Engineer: The target is migration and invasion enhancer 1 from Hymenoptera, possibly just one domain of it, and the binder is an antibody Fv.

Target sequence: MNIKVDIEYCGSCGHKKHFLELAEEIKKNVPNATVSGTAGRQASFEVQVNDELVYSKLETLAFPDFGAIADMIKDVSAGKPVKKIEPQTADCILL

Starting binder: VH: QVQLVQSGAEVKKPGASVKVSCKAFGYTFTRTLIHWVRQAPGQGLEWVGWILVSVGLTNYAQKFQGRVTMTRDTSISTAYMELSRLRSDDTAVYYCARELLEIGIIDIWGQGTMVTVSS VL: DIQMTQSPSSVSASVGDRVTIACRASESIEKMLNWYQQRPGKAPQLLIYAASNLYSGVPSRFSGSGSGTDFTLTINSLQPEDFATYYCQQDYTLSLTFGGGTKLEIK

This is the structural model for those sequences.
């Protein structure tokens, strides 16, 4: 219903643009979602949905699939539980 | 030619609201943020907030939370800033400025809109 | 919020002088620092982005340096059109913050 998305990203890594890309994807799919971001830890891209951590770049060392996050949020808006997002296969992204 | 053209000067009484427009020309409006920045007479620049034009996501300075609303109409390439419950220290020139999403720079500013709040 | 402190608040100088303006951030912003020039009655104009990159069309007498918390704008061989107010602005967070400005006046 009321979906809150909070994203911590690495400001110095240039990840503000990744935050904005994910925010666009979420808002296109769930226009009433609240999306906010905070510049934080080095190498971070940590996505929380309704205060639950659903993806951690600090743990996976890769960016999430933005479409998968947006789809999960759409499912939550339809009454499904918040769930974690699997890291993308075979990608170990260097900064 | 790339430019931002703002609405004309406004004179308001305390307690009123003002809505300033910012029309974009010569570029793809939806691939930008629009920032609003104000400047009181003789003072420095103060950031008010931004709007992500494609989807209407906003981010406001804490000082303006609850009093400012930023919107846009992509069909006429226009951004808006509405400030409510005006008081005399809201007297300022209000600028809009674009940020290019790809590189994160603010390169084009509107001409400014003077808003005067006095009884 | 990240506070940006500029110094000096004003400076008097002559045409041909070299002027240096300082900007300090309250916490590290890496190189995410921009400089703007504002002439009286005009909108600000971008001079330098990412601490040291000259924006298109800006004369080479302008240069920027710094990283972390301490940044400088240098103007070599001042010209009459350079008498203006200069602002730094951090681009590290989603909420922008400007410095208080440095007014450059003709001596």
């Amino acid at each position: 219903m009321n979906i809150k998305v909070d994203i911590e990203y690495c400001g110095s890594c240039g990840h503000k643009k990744h935050f904005l890309e994910l925010a666009e994807e979420i808002k296109k799919n769930v226009p009433n979602a609240t999306v906010s971001g905070t510049a934080g830890r080095q190498a971070s891209f940590e996505v929380q949905v309704n205060d639950e951590l659903v993806y951690s770049k600090l743990e996976t060392l890769a960016f999430p699939d933005f479409g998968a996050i947006a789809d999960m949020i759409k499912d939550v808006s339809a009454g499904k539980p918040v769930k974690k997002i699997e890291p993308q296969t075979a990608d170990c992204i260097l900064l | 030619q790339v430019q931002l053209v703002q609405s004309g000067a406004e004179v308001k009484k305390p307690g009123a609201s003002v809505k300033v427009s910012c029309k974009a020309f010569g570029y793809t409006f939806t691939r930008t943020l629009i920032h609003w920045v104000r400047q009181a007479p003789g003072q420095g620049l103060e950031w008010v907030g931004w709007i992500l034009v494609s989807v209407g996501l906003t981010n406001y300075a804490q000082k303006f939370q609850g009093r400012v609303t930023m919107t846009r109409d992509t069909s006429i390439s226009t951004a808006y800033m509405e400030l409510s419950r005006l008081r005399s220290d809201d007297t300022a020139v209000y600028y809009c400025a674009r940020e290019l999403l790809e590189i994160g720079i603010i390169d084009i500013w509107g001409q400014g809109t003077m808003v005067t709040v006095s009884s | 919020d990240i506070q940006m402190t500029q110094s000096p608040s004003s400076v008097s100088a002559s045409v041909g002088d070299r002027v240096t303006i300082a900007c300090r951030a309250s916490e590290s912003i890496e190189k995410m620092l921009n400089w703007y020039q504002q002439r009286p009655g005009k909108a600000p104009q971008l001079l330098i982005y990412a601490a040291s990159n000259l924006y298109s069309g800006v004369p080479s007498r302008f240069s920027g340096s710094g990283s972390g918390t301490d940044f400088t704008l240098t103007i070599n061989s001042l010209q009459p059109e350079d008498f203006a107010t200069y602002y730094c602005q951090q681009d590290y967070t989603l909420s922008l913050t400007f410095g208080g400005g440095t007014k450059l006046e003709i001596k």

Where is the site?

Analyst: It is mostly helical, including target S12, K16, K17, F19, L20, E24, K27 and K28, with Y9, G37 and A39 on strands. Numbering is sequential along each chain, with no antibody scheme. Every structure and outcome here is a model's prediction, and none is a measurement.

Engineer: Each mutant is compared with the template, the best design so far. Is there any binding benefit from heavy-chain L33H?

Analyst: None, it's a large predicted liability. In CDR-H1, L33 rests against target L20, while the histidine mutant cannot be placed on the target with confidence. A polar ring is probably a poor partner for that leucine.

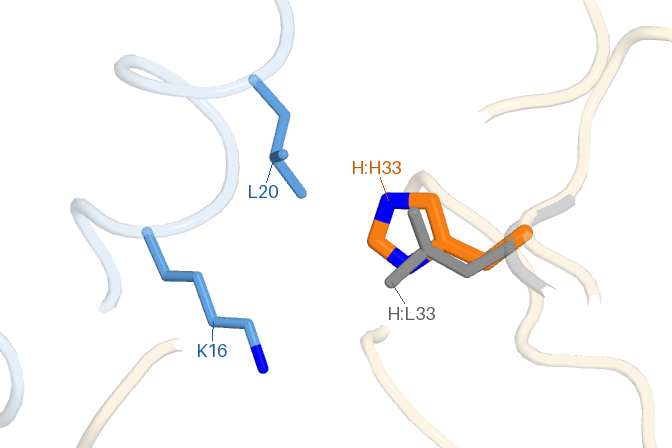
Heavy-chain L33H near target K16 and L20, with the old side chain gray, the new one orange and target residues blue. Dashes in these pictures mark polar contacts in a single prediction; the text goes by what most predictions agree on, which may be fewer bonds.

Engineer: Does heavy-chain G104L weaken or strengthen the association?

Analyst: It strengthens it in the prediction and becomes the template. The CDR-H3 glycine has no steady target contact, whereas leucine lies against target K16 and K17. Lysine has a long hydrocarbon stem beneath its charge, which plausibly suits a nonpolar neighbour.

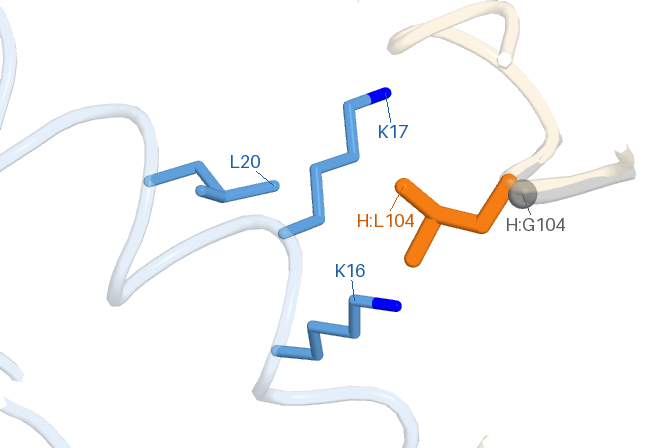
Heavy-chain G104L with target K16, K17 and L20.

Engineer: Does heavy-chain E99W bind more tightly than the template?

Analyst: No, less tightly, as modelled. In CDR-H3, E99 forms a salt bridge with target K16. Tryptophan instead leans on target K16 and L20, and the bridge from heavy-chain R31 to target E24 also goes. Heavy-chain W50 now meets target L20, and light-chain D91 gains a backbone hydrogen bond with target K16, but these apparently cannot replace the charge pairs.

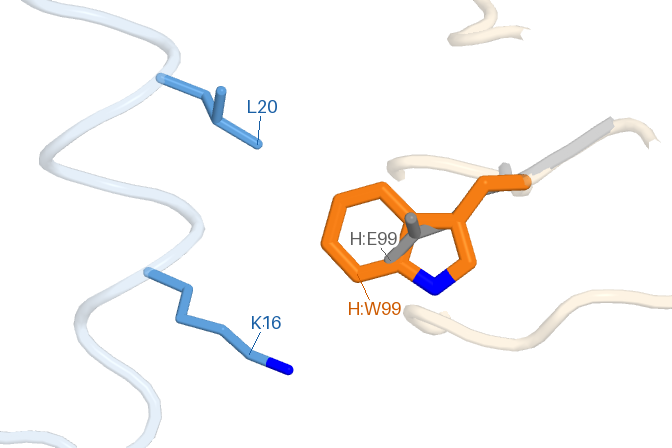
Heavy-chain E99W with target K16 and L20.

Engineer: Any benefit from heavy-chain L57V?

Analyst: None, it's predicted to be far worse. Both residues touch target K27 from CDR-H2, so the contacts don't explain the drop. The shorter, beta-branched valine may fit less well.

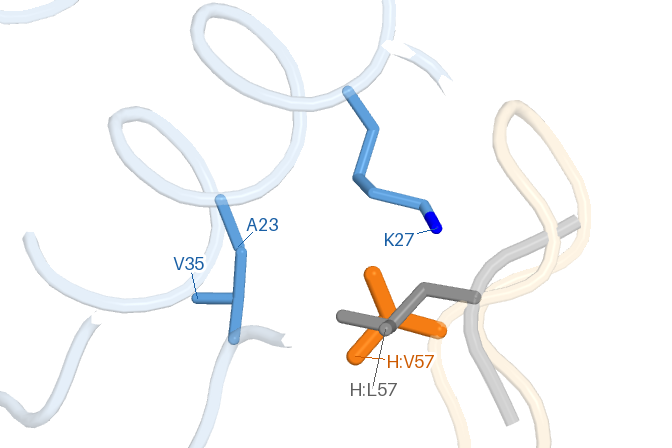
Heavy-chain L57V with target A23, K27 and V35.

Engineer: Does light-chain L94V weaken or strengthen binding?

Analyst: It greatly weakens predicted binding. In CDR-L3, L94 nestles among target Y9, K16, F19 and G37. Valine loses target G37, though it adds a backbone hydrogen bond with target Y9. Elsewhere, heavy-chain W50 picks up target L20 and light-chain Y92 picks up target S12. Reduced reach may matter, but these contacts hardly account for so large a loss.

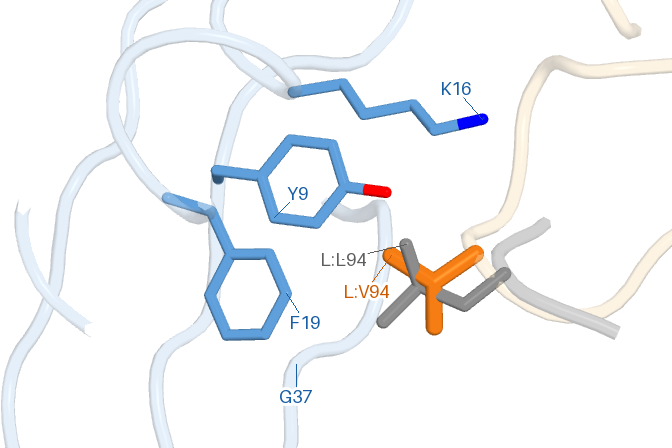
Light-chain L94V with target Y9, K16, F19 and G37.

Engineer: Does light-chain Y92Q bind more tightly?

Analyst: No, about as tightly in the model, so the template stays. The CDR-L3 tyrosine touches target G11 and A39, while glutamine touches G11 and S12, and heavy-chain L57 loses contact with target K27. An aromatic ring seems optional against these small residues.

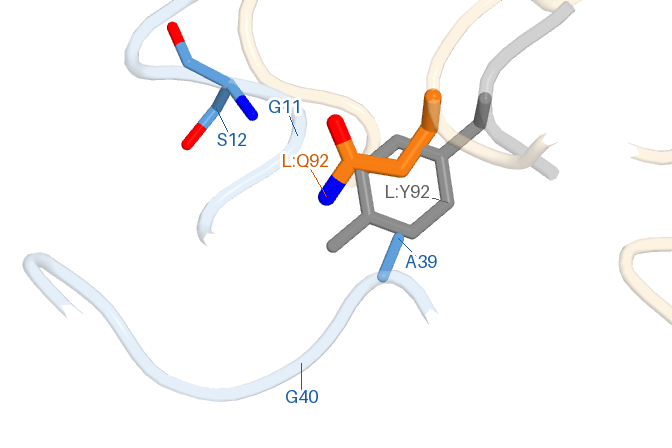
Light-chain Y92Q with target G11, S12, A39 and G40.

Engineer: Any binding benefit from heavy-chain L57D?

Analyst: None, the computed penalty is large. Aspartate keeps leucine's contact with target K27 and even adds a salt bridge to it. The cost of stripping water from a carboxylate may outweigh that pairing. Together with valine, this suggests that leucine's length and nonpolar shape matter.

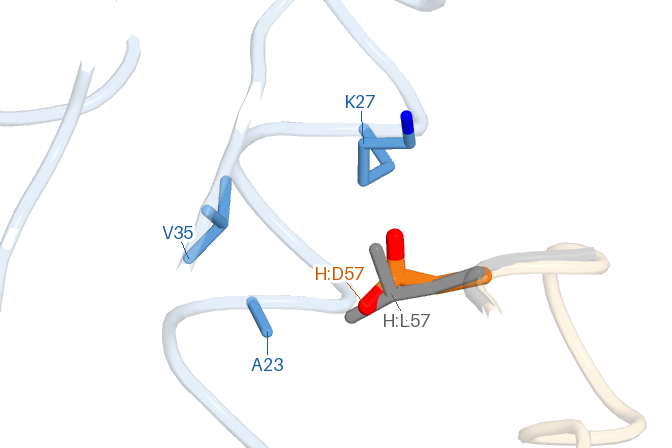
Heavy-chain L57D with target A23, K27 and V35.

Engineer: Does light-chain Y92F weaken or strengthen the association?

Analyst: It's predicted to do neither, and tyrosine stays. Phenylalanine covers target G11 and A39 just as tyrosine does, so the hydroxyl appears to contribute little.

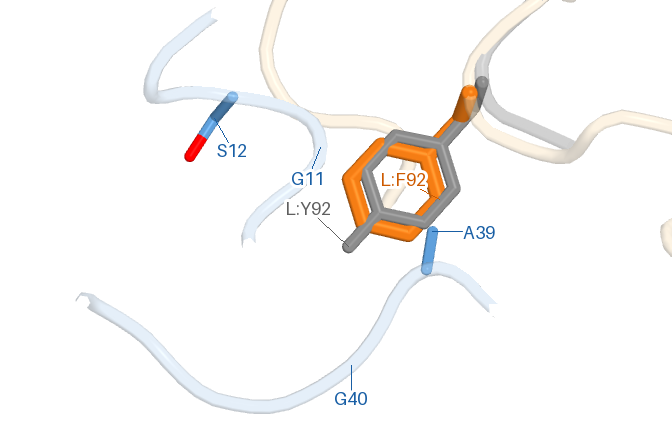
Light-chain Y92F with target G11, S12, A39 and G40.

Engineer: Does heavy-chain V55W hold the target more tightly?

Analyst: No, far less tightly by prediction. In CDR-H2, V55 sits against target E24 and K27. With tryptophan, the model finds no reliable arrangement of the complex, perhaps because the double ring is too bulky beside the helix.

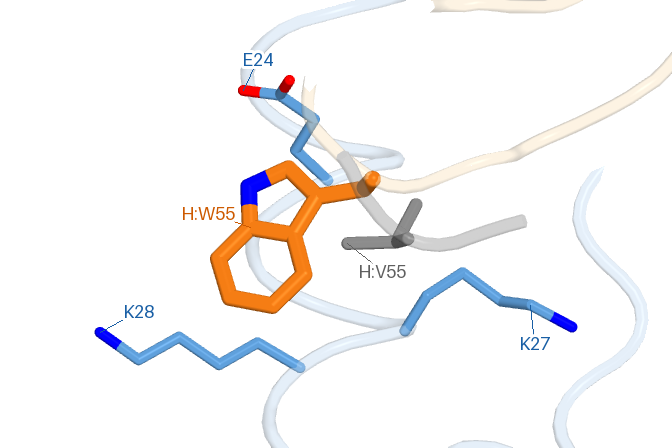
Heavy-chain V55W with target E24, K27 and K28.

Engineer: Any benefit from light-chain E30G?

Analyst: Yes, a predicted benefit, and it joins heavy-chain G104L in the template. The CDR-L1 glutamate lies against target S12, which glycine only grazes. Meanwhile, light-chain Y92 gains contact with target S12, and heavy-chain W50 with target L20. Removing a charge that has no salt bridge to the target, or freeing the backbone, may let the loops settle better.

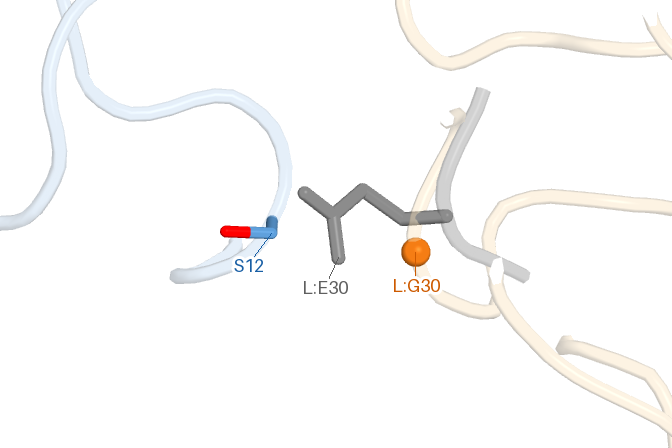
Light-chain E30G with target S12.

Engineer: Does heavy-chain I105L weaken or strengthen binding?

Analyst: Neither, as computed, so it isn't kept. Light-chain D91 gains a salt bridge with target K16, but neither isomer at this CDR-H3 position touches the target consistently, which may explain the tolerance.

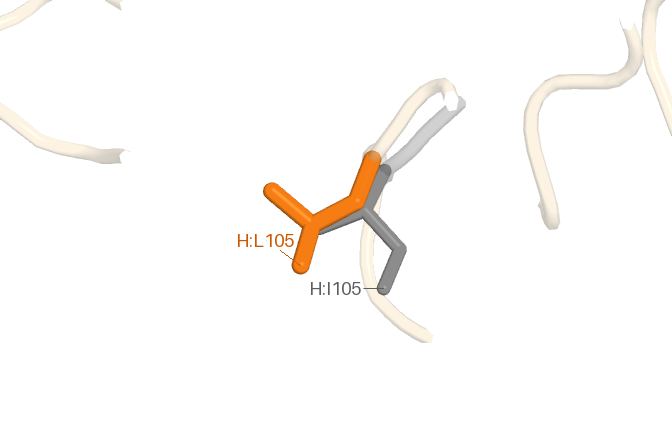
Heavy-chain I105L, with no target residue close enough to draw.

Engineer: Does light-chain L94T bind more tightly than the template?

Analyst: No, it's expected to bind about as tightly, and leucine stays. Threonine keeps target K16 and F19, gives up Y9 and G37, and reaches L20, while light-chain D91 forms a salt bridge with target K16. Those gains may offset the losses. Threonine is about valine's size, so shortness alone cannot explain the valine result.

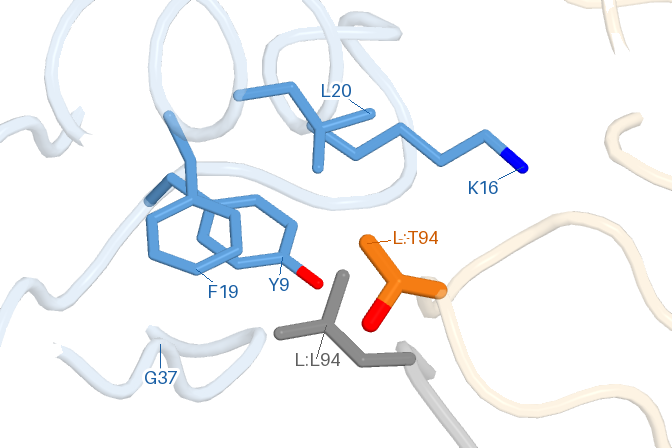
Light-chain L94T with target Y9, K16, F19, L20 and G37.

Engineer: Any binding benefit from heavy-chain V55Y?

Analyst: None, it's a predicted liability. In this template valine touches target E24, K27 and K28, and so does tyrosine. The contacts leave the loss unexplained, though crowding would fit the tryptophan result too.

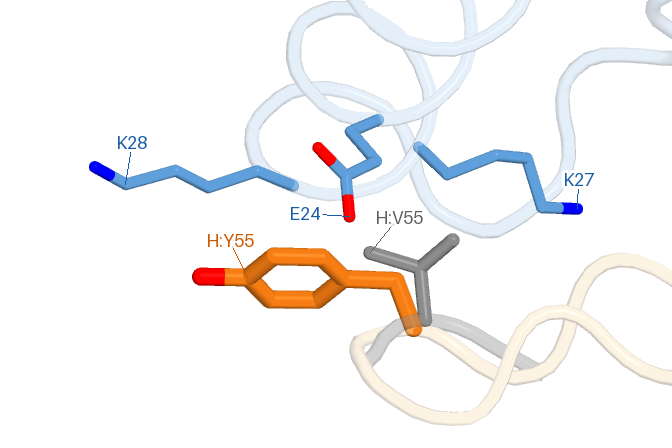
Heavy-chain V55Y with target E24, K27 and K28.

Engineer: Does heavy-chain V55N weaken or strengthen the association?

Analyst: It weakens it sharply in the model. Asparagine retains target K27 but loses E24 and K28. Being close to valine in size yet polar, it suggests that this position needs a nonpolar surface as well as compactness.

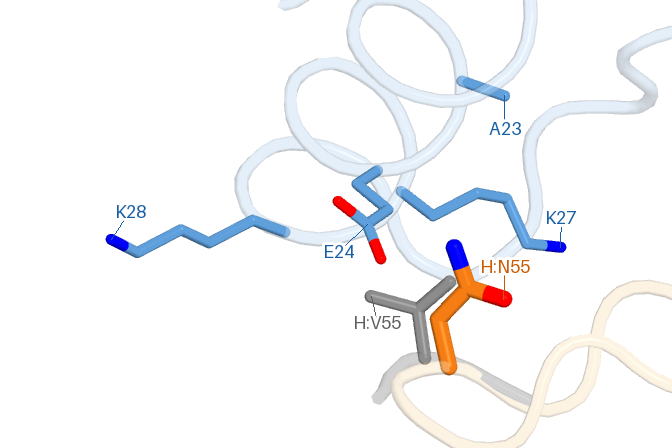
Heavy-chain V55N with target A23, E24, K27 and K28.

Engineer: Does light-chain L94W bind more tightly?

Analyst: No, much less tightly, as predicted. Tryptophan keeps target F19 and G37 and adds S36, but no longer packs against Y9 or K16, and light-chain M32 loses target S12. A backbone hydrogen bond with target Y9 and a salt bridge from light-chain D91 to target K16 don't rescue it. The large ring probably cannot sit where leucine does.

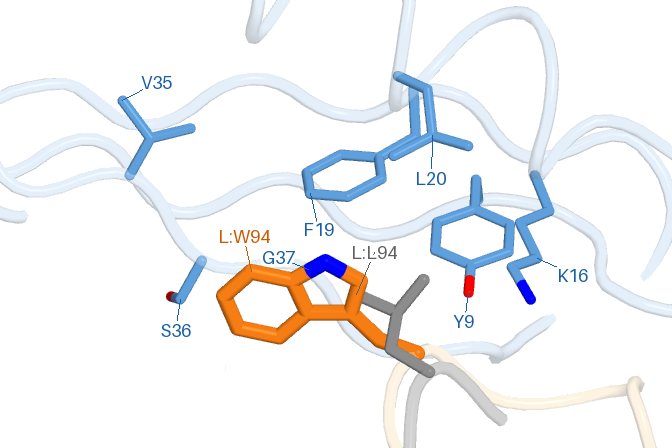
Light-chain L94W with target Y9, K16, F19, S36 and G37.

Engineer: Any benefit from heavy-chain R31Y?

Analyst: No predicted benefit and no harm, so arginine stays. In CDR-H1, R31 forms a salt bridge with target E24, while tyrosine makes no lasting contact. That bridge seems dispensable, which points to the lost pairing with target K16 as the likelier trouble in heavy-chain E99W.

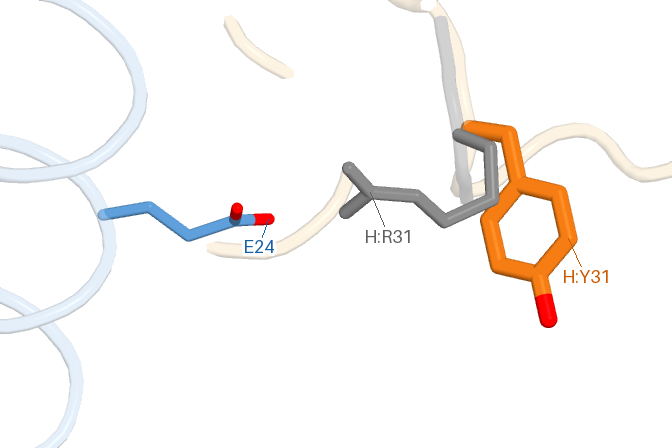
Heavy-chain R31Y with target E24.

Engineer: Does heavy-chain I103D weaken or strengthen binding?

Analyst: It strengthens predicted binding and enters the template. Neither residue at this CDR-H3 position has a steady target contact, and heavy-chain W50 loses target L20, so the contacts don't explain the gain. Longer-range attraction to target K16 and K17 is one possibility.

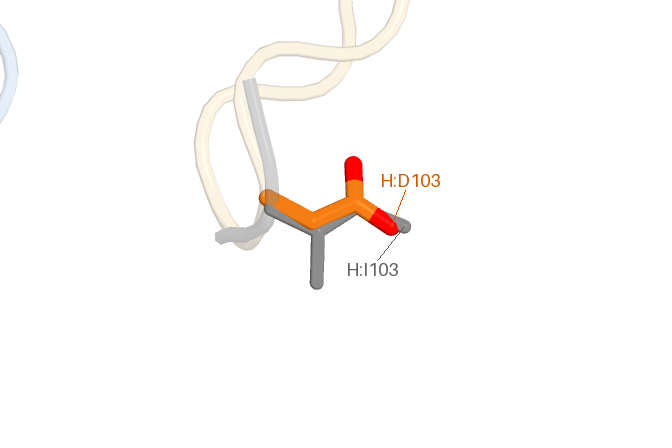
Heavy-chain I103D, with no target residue close enough to draw.

Engineer: Which design ranks highest overall?

Analyst: The one with heavy-chain I103D/G104L and light-chain E30G. It is predicted to be far better than the start, and its interface is modelled with confidence.

Its sequence: VH: QVQLVQSGAEVKKPGASVKVSCKAFGYTFTRTLIHWVRQAPGQGLEWVGWILVSVGLTNYAQKFQGRVTMTRDTSISTAYMELSRLRSDDTAVYYCARELLEDLIIDIWGQGTMVTVSS VL: DIQMTQSPSSVSASVGDRVTIACRASESIGKMLNWYQQRPGKAPQLLIYAASNLYSGVPSRFSGSGSGTDFTLTINSLQPEDFATYYCQQDYTLSLTFGGGTKLEIK

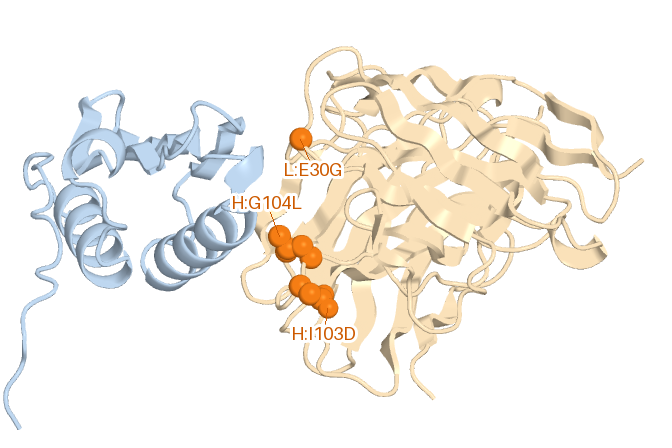
The whole final complex, with the target pale blue, the binder pale orange, and heavy-chain I103D/G104L and light-chain E30G as orange spheres.

Engineer: What does this target want from a binder?

Analyst: The predictions favor aliphatic side chains along its helical face. On the heavy chain, that means L33 against target L20, a compact V55 against target E24, K27 and K28, L57 against target K27, and L104 against target K16 and K17. They also favor heavy-chain E99 paired with target K16, aspartate at heavy-chain 103 and glycine at light-chain 30. Light-chain 94, beside target K16 and F19, takes leucine or threonine. Light-chain 92 and heavy-chain 31 and 105 tolerate the changes tried.

The predictions argue against large aromatics at heavy-chain 55 and 99 or light-chain 94, the polar replacements tried at heavy-chain 33, 55 and 57, and valine at heavy-chain 57 or light-chain 94. On this surface, an added salt bridge or hydrogen bond does not appear to make up for a side chain that fits poorly.